Designing a minibinder against small ubiquitin-related modifier

An arginine stands on a helix of small ubiquitin-related modifier (SUMO), near the exposed edge of a beta sheet. Its side chain offers both a positive tip and a greasy stem, and the surrounding site mixes hydrophobic residues with charged ones. SUMO is our target, and we follow an 86-residue minibinder against it. None of these binders has been made or tested, so every structure and every effect on binding is a prediction.

The target sequence: MADQSQASCKTTGNNNTATGPAPASSSEYIKLRVVGQDSNEVHFRVKFGTSMGKLKKSYADRMGVDVGSLRFLFDGRRINDEDTPKTLEIEEDDIIEVYQEQVGGHFVQ

The starting binder: LDIIRKMKIGKLYDIEFLYSDGIWIENIAYLIEKDERNGIYILRDKRNGVLVFLRLYKDGRVSIHYSNSKPAYIVKKEDIFVEELQ

Folding the sequences together gives this model.
Amino acid sequence: MADQSQASCKTTGNNNTATGPAPASSSEYIKLRVVGQDSNEVHFRVKFGTSMGKLKKSYADRMGVDVGSLRFLFDGRRINDEDTPKTLEIEEDDIIEVYQEQVGGHFVQ
Amino acid sequence: LDIIRKMKIGKLYDIEFLYSDGIWIENIAYLIEKDERNGIYILRDKRNGVLVFLRLYKDGRVSIHYSNSKPAYIVKKEDIFVEELQ
Repeated sequence: MADQSQASCKTTGNNNTATGPAPASSSEYIKLRVVGQDSNEVHFRVKFGTSMGKLKKSYADRMGVDVGSLRFLFDGRRINDEDTPKTLEIEEDDIIEVYQEQVGGHFVQ
Repeated sequence: LDIIRKMKIGKLYDIEFLYSDGIWIENIAYLIEKDERNGIYILRDKRNGVLVFLRLYKDGRVSIHYSNSKPAYIVKKEDIFVEELQ
């Protein structure tokens, strides 16, 4: 019968789909929660193919520390630079834990 | 960017912006001050109290700066998303 009726809108919408990135709703991105020891939590959205080495560097740079001073764990396992969310089988809202790499003698006054 | 101008003081927002190749950062923060004339919006991170400064430029860019960090991040309007949380 008729699902015409949009003539009054004046918006001549094409069926063109915007090709721009839409990270919040894109199936190529997942949200990760990166949690440090001080309860500071940084939320990232990353593509499945993104190098975890890039993520580790990005986190360390934002925290103002050397990436080599940090240990990143997913599901109790150390994350290597060559890992990706896909190879680690990370799912939406999964947690990555961050610890200090140096565990020996620390002295606080 | 109309969502940024419509933010209300005291409300909580989820702010996502493009950080680098395939990496976005999400901030959860309360709006505590806004100056629409100058395009300046100040939020306070819910968890650690760090101030998040947003500056909306006339050409559609948005700058993000944190009170505990010197570098500012500049993104295009299509590389930042804002959503009011409850």

At the start, the binder's second strand pairs with the target's sheet, and binder Gly22, Trp24 and Glu26 form backbone hydrogen bonds with target Lys47, Arg45 and His43, respectively. All substitutions are in the binder. Each mutant is built on the running best and compared with it.

The first mutant combines Ile25→Leu, Glu26→Arg and Phe81→Ala. In the paired strand, Ile25 rests on target Phe44, while Glu26 meets target His43 and forms a salt bridge with target Lys31. Phe81, in the last strand, covers target Ala22 and Pro23. The ranking is essentially unchanged, and we keep the starting design. The pose shifts, Ala81 loses contact and Arg26 brings a like charge near target Lys31, yet Leu25 and Arg26 both lie against target Phe44. Preserved strand pairing and packing may offset the losses.

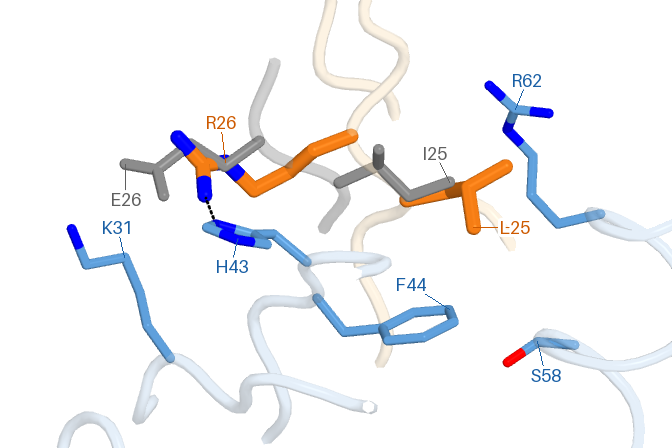
Glu26→Arg and Ile25→Leu near target Lys31, His43 and Phe44, with old side chains in gray, new ones in orange and target residues in blue. In every panel, a dashed line is a polar contact in that particular model; the description keeps to bonds found in a majority of the models.

Next come Tyr19→Phe, Ser20→Ala and Ile23→Thr. In the first strand, Tyr19 leans on target Ser58 and Ser20 has no steady partner. Ile23, in the second, nestles among target Phe44, Val46, Thr50 and Lys54. This mutant ranks far worse. It cannot be placed reliably on the target. A small polar threonine in a largely hydrophobic pocket is a plausible cause, but the substitutions are not separated.

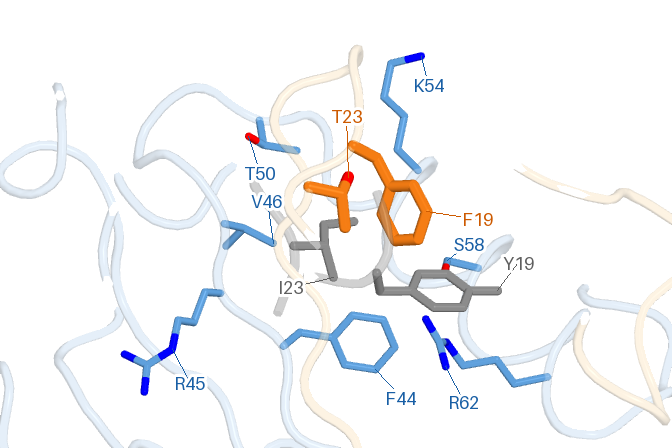
Ile23→Thr and Tyr19→Phe with target Phe44, Val46, Thr50, Lys54 and Ser58.

Asp21→Glu lengthens a loop residue that only grazes target Thr50 and Lys54. It ranks better and becomes the running best. The pose adjusts, and the backbone of Glu21 hydrogen bonds to target Lys54, so the benefit may come from how the loop sits.

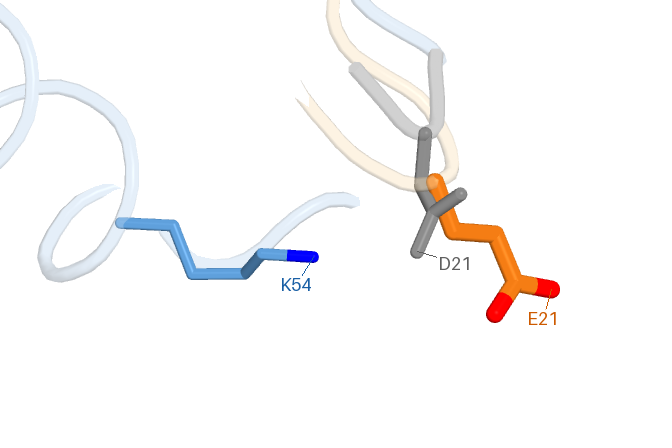
Asp21→Glu beside target Lys54.

Glu21→Lys reverses the charge of the residue whose backbone now holds target Lys54. The result ranks worse. The hydrogen bond gives way to a glancing contact, perhaps because the lysines repel each other.

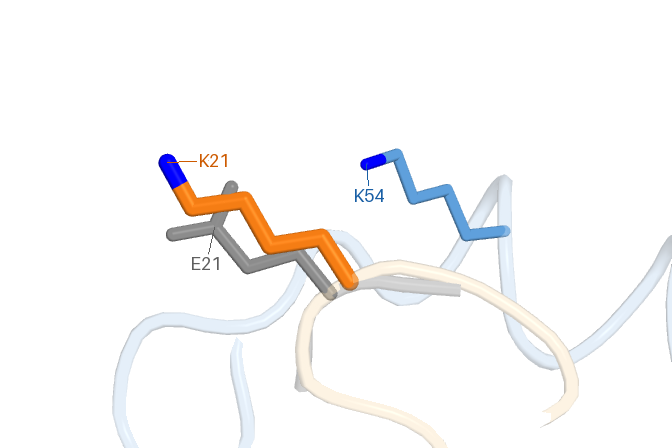
Glu21→Lys beside target Lys54.

In another loop, Ser69→Glu replaces a serine that hydrogen bonds to the backbone of target Arg62, the helix arginine. This mutant ranks worse. Glu69 lies along the arginine and forms a salt bridge, which apparently does not repay the lost bond.

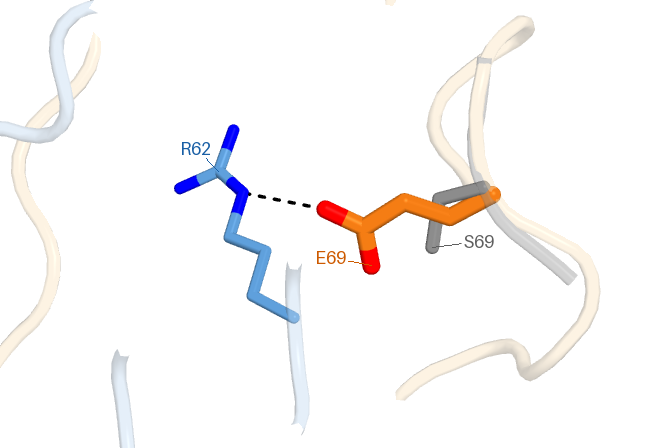
Ser69→Glu next to target Arg62.

Glu26→Asp shortens a strand residue that, in the running best, rests on target His43 and forms salt bridges with target Lys31 and Arg45. The shorter version ranks worse. Asp26 keeps its backbone pairing and histidine contact but loses the bridges. Since arginine is tolerated here in the first mutant, albeit alongside other substitutions, reach may matter more than charge.

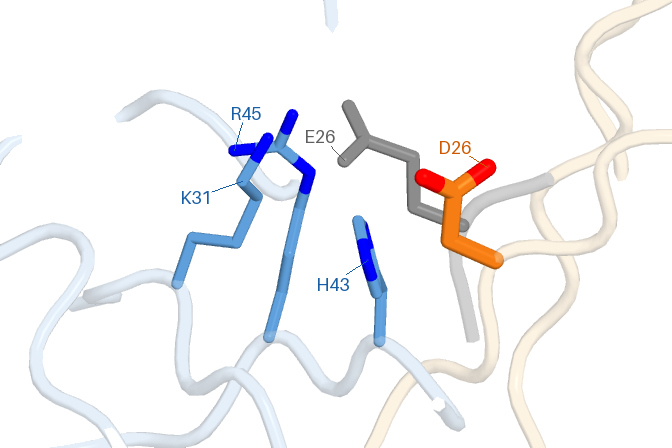
Glu26→Asp among target Lys31, His43 and Arg45.

Asn48→Glu puts an acid at a loop position that merely brushes target Asn40 and Glu41. The mutant ranks better, and Glu48 is carried forward. It settles against target Glu41 and His43, hydrogen bonds to the histidine's backbone and forms a salt bridge with target Arg62. Engaging this loop probably outweighs the loss of the bridge between binder Glu26 and target Lys31.

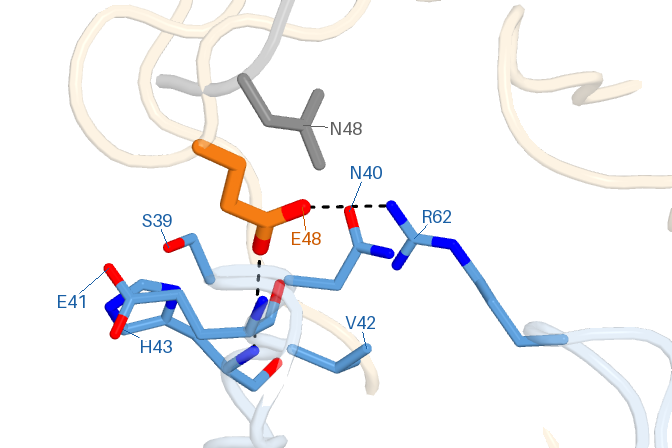
Asn48→Glu with target Asn40, Glu41, His43 and Arg62.

Now consider Ser20→Arg, Tyr66→Phe and Phe81→Glu together. Ser20 scarcely reaches target Lys54, Tyr66 in the fifth strand lies against target Arg62, and Phe81 covers target Ala22 and Pro23. The combination ranks worse. In a shifted pose, Arg20 bonds to target Ser58 and Asp61 but approaches the positive target Lys57. Phe66 keeps its contact, Glu81 has none, and binder Tyr19 loses a hydrogen bond to target Asp61. The losses seem to exceed the gains, though no single substitution can be blamed.

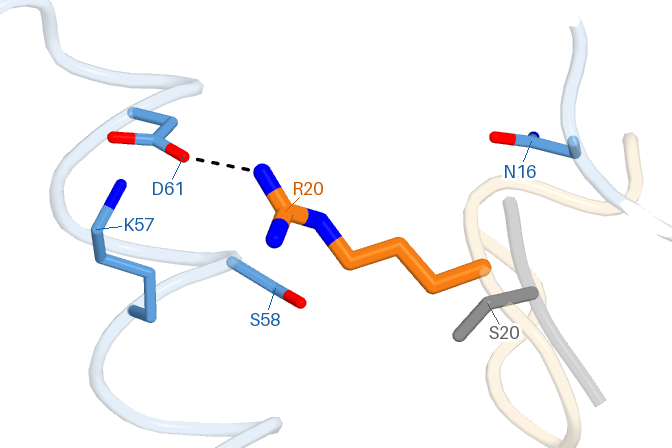
Ser20→Arg near target Lys57, Ser58 and Asp61.

Another mutant joins Glu16→Ser, Glu21→Ala and Glu48→Asp. Beforehand, Glu16 in the first strand pairs with target Arg45, the Glu21 backbone bonds to target Lys54, and Glu48 touches target Glu41, His43 and Arg62. It ranks better, and all three substitutions enter the running best. Ser16 touches target Pro23, and Ala21 keeps the backbone bond, which evidently needs no acidic side chain. Asp48 retains just the bridge to target Arg62, while binder Ile25 gains contact with target Val42 and Arg62. Closer seating of the paired strand may explain the gain, but this mutant alone cannot apportion credit.

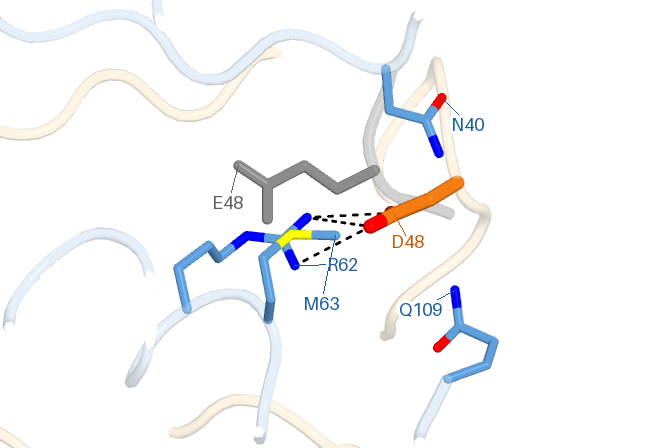
Glu48→Asp with target Asn40, Arg62 and Met63.

Asp48→Glu, on its own, restores the longer acid at the bridge to target Arg62. It ranks far worse. The bridge survives, but the pose moves, binder Ile25 leaves target Val42 and Arg62, and binder Val50 also parts from that arginine. Length therefore matters in this background, probably because the shorter acid can pair with the arginine while its neighbors pack closely.

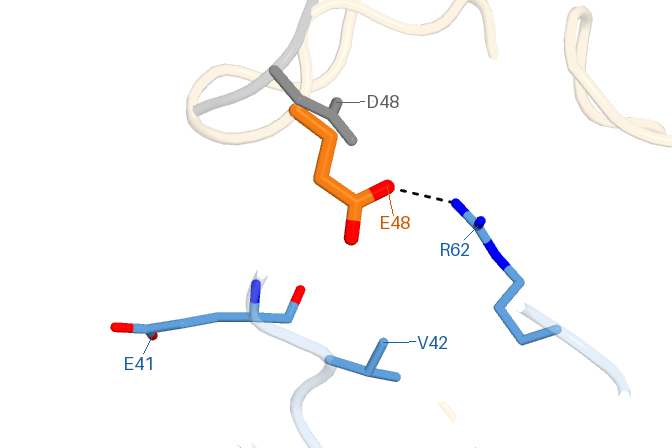
Asp48→Glu with target Glu41, Val42 and Arg62.

Asn68→Leu exchanges a loop amide, hydrogen bonded to the backbone of target Arg62 and Met63, for a hydrocarbon of similar size. The ranking is far worse. Leu68 finds no stable contact, binder Ile25 loses some packing, and binder Ser69 loses its bond to the backbone of target Asp61. The asparagine likely anchors this loop at the helix end through bonds that a leucine side chain cannot make.

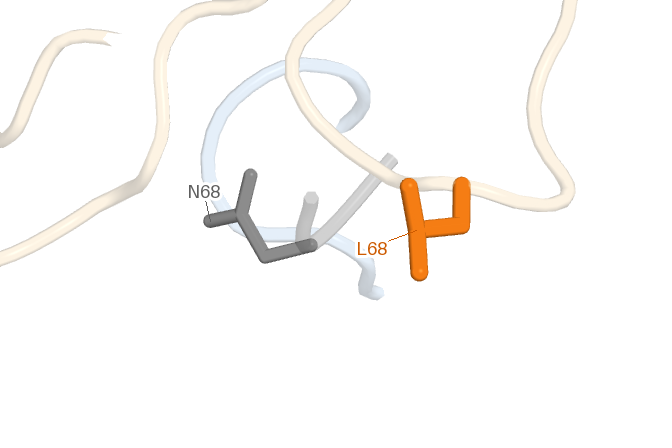
Asn68→Leu, with no target residue near enough to be drawn.

Trp24→Arg alters a residue of the paired strand whose rings spread over target Pro23, Ala24 and Tyr29. This one ranks worse. Arg24 keeps the backbone pairing and touches target Tyr29 and Arg45, but leaves the proline and alanine uncovered. A broad aromatic face seems to suit that patch better.

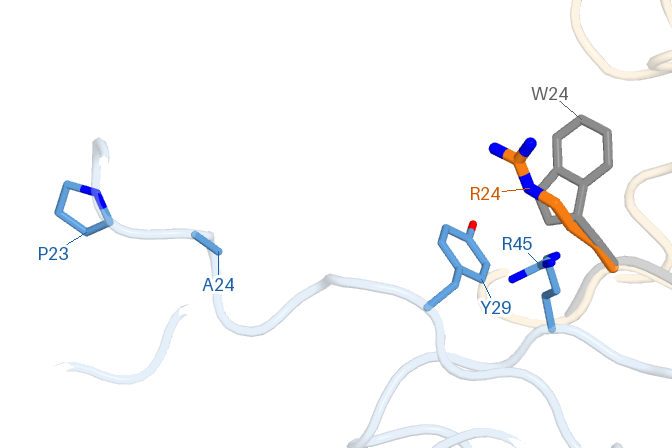
Trp24→Arg against target Pro23, Ala24, Tyr29 and Arg45.

One position along, Ile25→Lys replaces a side chain tucked against target Val42, Phe44 and Arg62. The lysine mutant ranks far worse. Lys25 still meets target Phe44 and hydrogen bonds to target Ser58, but the other packing goes, as does the bond from binder Tyr19 to target Asp61. A positive charge is probably ill suited to a greasy spot beside an arginine.

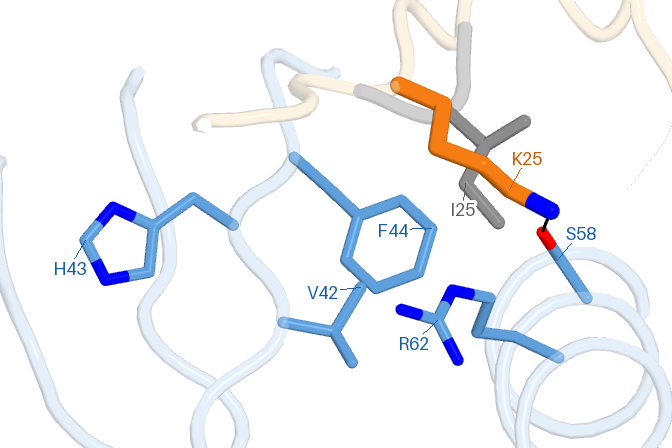
Ile25→Lys among target Val42, Phe44, Ser58 and Arg62.

Asp48→Glu, Val52→Ile and Tyr66→Phe arrive together. Asp48 and Tyr66 both engage target Arg62, whereas Val52, in the fourth strand, has no lasting target contact. Together they rank far worse. Glu48 turns to target Asn40 and Glu41 in a shifted pose, and binder Asp45 loses its own salt bridge to the arginine. The contacts at binder positions 52 and 66 are unchanged. Given its effect alone, Asp48→Glu could account for the drop.

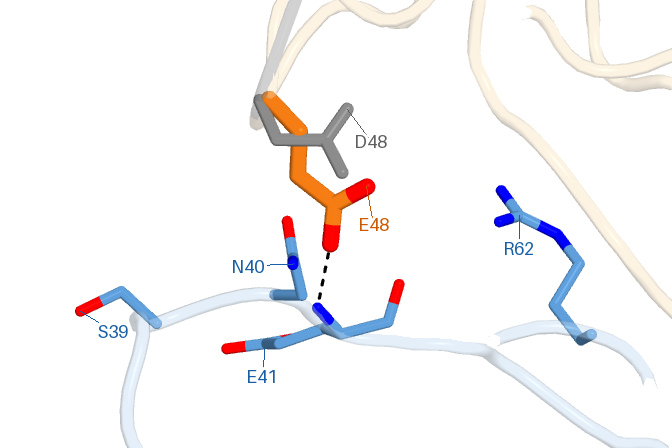
Asp48→Glu near target Ser39, Asn40, Glu41 and Arg62.

Tyr66→Asp trades the ring lying against target Arg62 for an acid. The outcome is a far worse ranking. Asp66 does form a salt bridge with the arginine, but the pose changes and binder Asp48 and Val50 lose their hold on it. The new acid may compete with the existing one while removing a supporting surface.

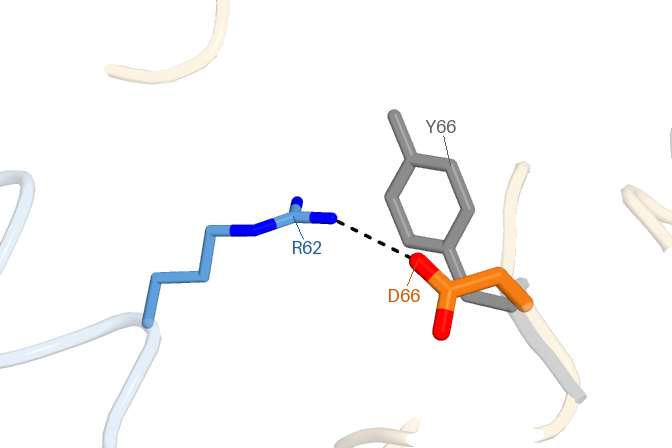
Tyr66→Asp beside target Arg62.

Asn68→Glu places a longer, charged side chain where the amide bonds to the backbone of target Arg62 and Met63. It ranks far worse. Glu68 has no steady partner, and binder Ile25 and Ser69 lose contacts, although binder Tyr73 gains a hydrogen bond to target Asp61. A helix end of this kind exposes carbonyl oxygens, so a likely reason is that a carboxylate has no hydrogen to donate.

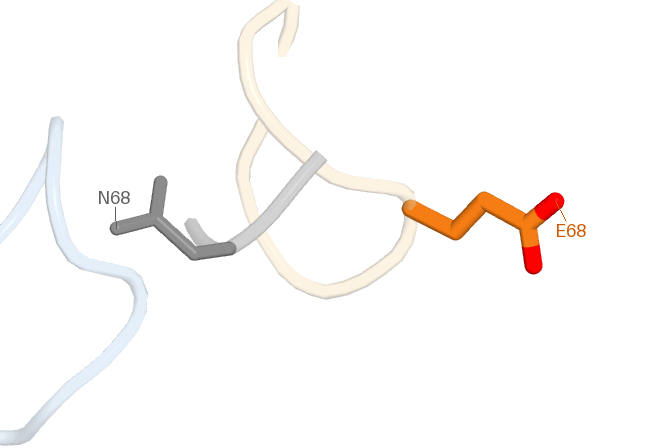
Asn68→Glu, with no target residue within drawing distance.

Take Asp48→Glu, Tyr66→Phe and Asn68→Asp, at positions that meet target Arg62 through a salt bridge, packing and a bond to its backbone, respectively. This mutant ranks far worse. Both new acids bridge to the arginine and Phe66 stays against it, but the asparagine's hydrogen bonds vanish, and binder Asp45 and Val50 disengage from the arginine. Added charge appears to be a poor replacement for fit, though the individual effects cannot be untangled.

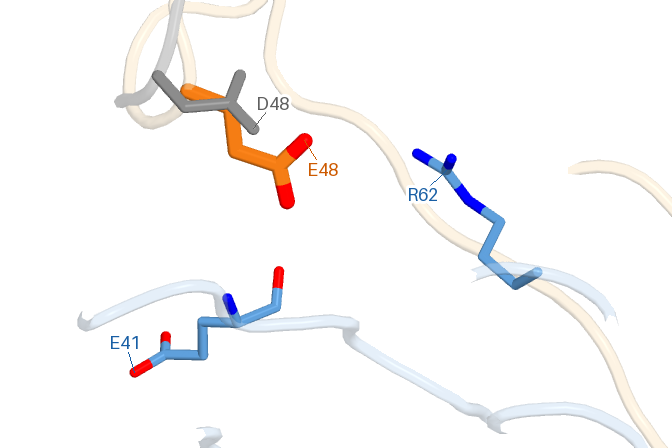
Asp48→Glu with target Glu41 and Arg62.

Asp48→Asn keeps the size of the residue bridging to target Arg62 and removes its charge. The neutral version ranks far worse. Asn48 only skims target Ser39 and Asn40, binder Asp45 loses its bridge, and binder Ile25 slips off target Val42 and Arg62. Taken with the glutamate mutants, this suggests that the position needs both negative charge and short reach.

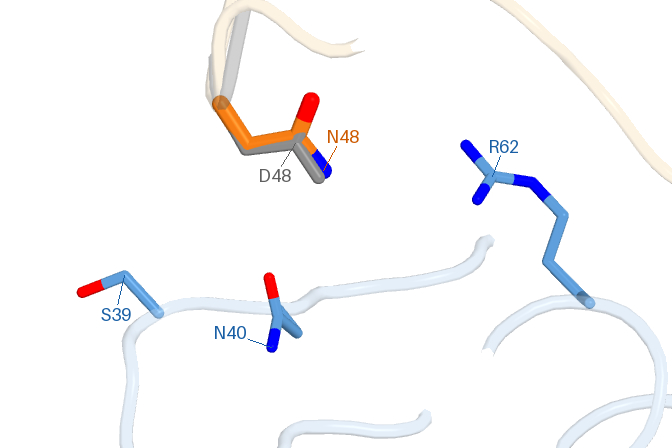
Asp48→Asn near target Ser39, Asn40 and Arg62.

The best design overall differs from the start by Glu16→Ser, Asp21→Ala and Asn48→Asp. It ranks far better than the starting binder, and its interface is predicted with confidence.

Its sequence: LDIIRKMKIGKLYDISFLYSAGIWIENIAYLIEKDERNGIYILRDKRDGVLVFLRLYKDGRVSIHYSNSKPAYIVKKEDIFVEELQ

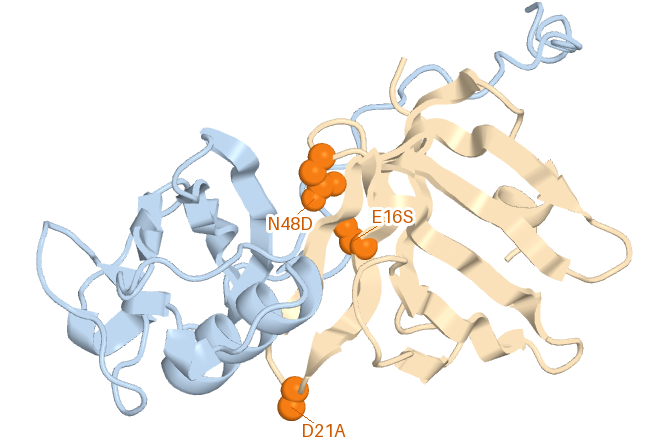
The whole final complex, with the target in pale blue, the binder in pale orange and the side chains that differ from the start as orange spheres.

For this target, the predictions favor a binder strand paired with the sheet edge from target His43 to Lys47 and lined with hydrophobic side chains. Binder Ile23 fills the space between sheet and helix, binder Trp24 covers target Pro23, Ala24 and Tyr29, and binder Ile25 meets target Val42, Phe44 and Arg62. Binder position 26 does better with glutamate than with the shorter aspartate, while alanine suffices at binder position 21, where the backbone makes the contact.

Around target Arg62, the predictions favor a precise arrangement of binder residues: a short acid at 48 alongside Asp45, packing from Val50 and the ring of Tyr66, and an asparagine at 68 bonding to the target backbone. They disfavor positive charge at binder positions 21, 24 and 25, a longer or neutral residue at 48, and leucine at 68. They also disfavor extra acids at binder positions 66, 68 and 69, where even a new salt bridge does not appear to make up for the packing or hydrogen bonds it displaces.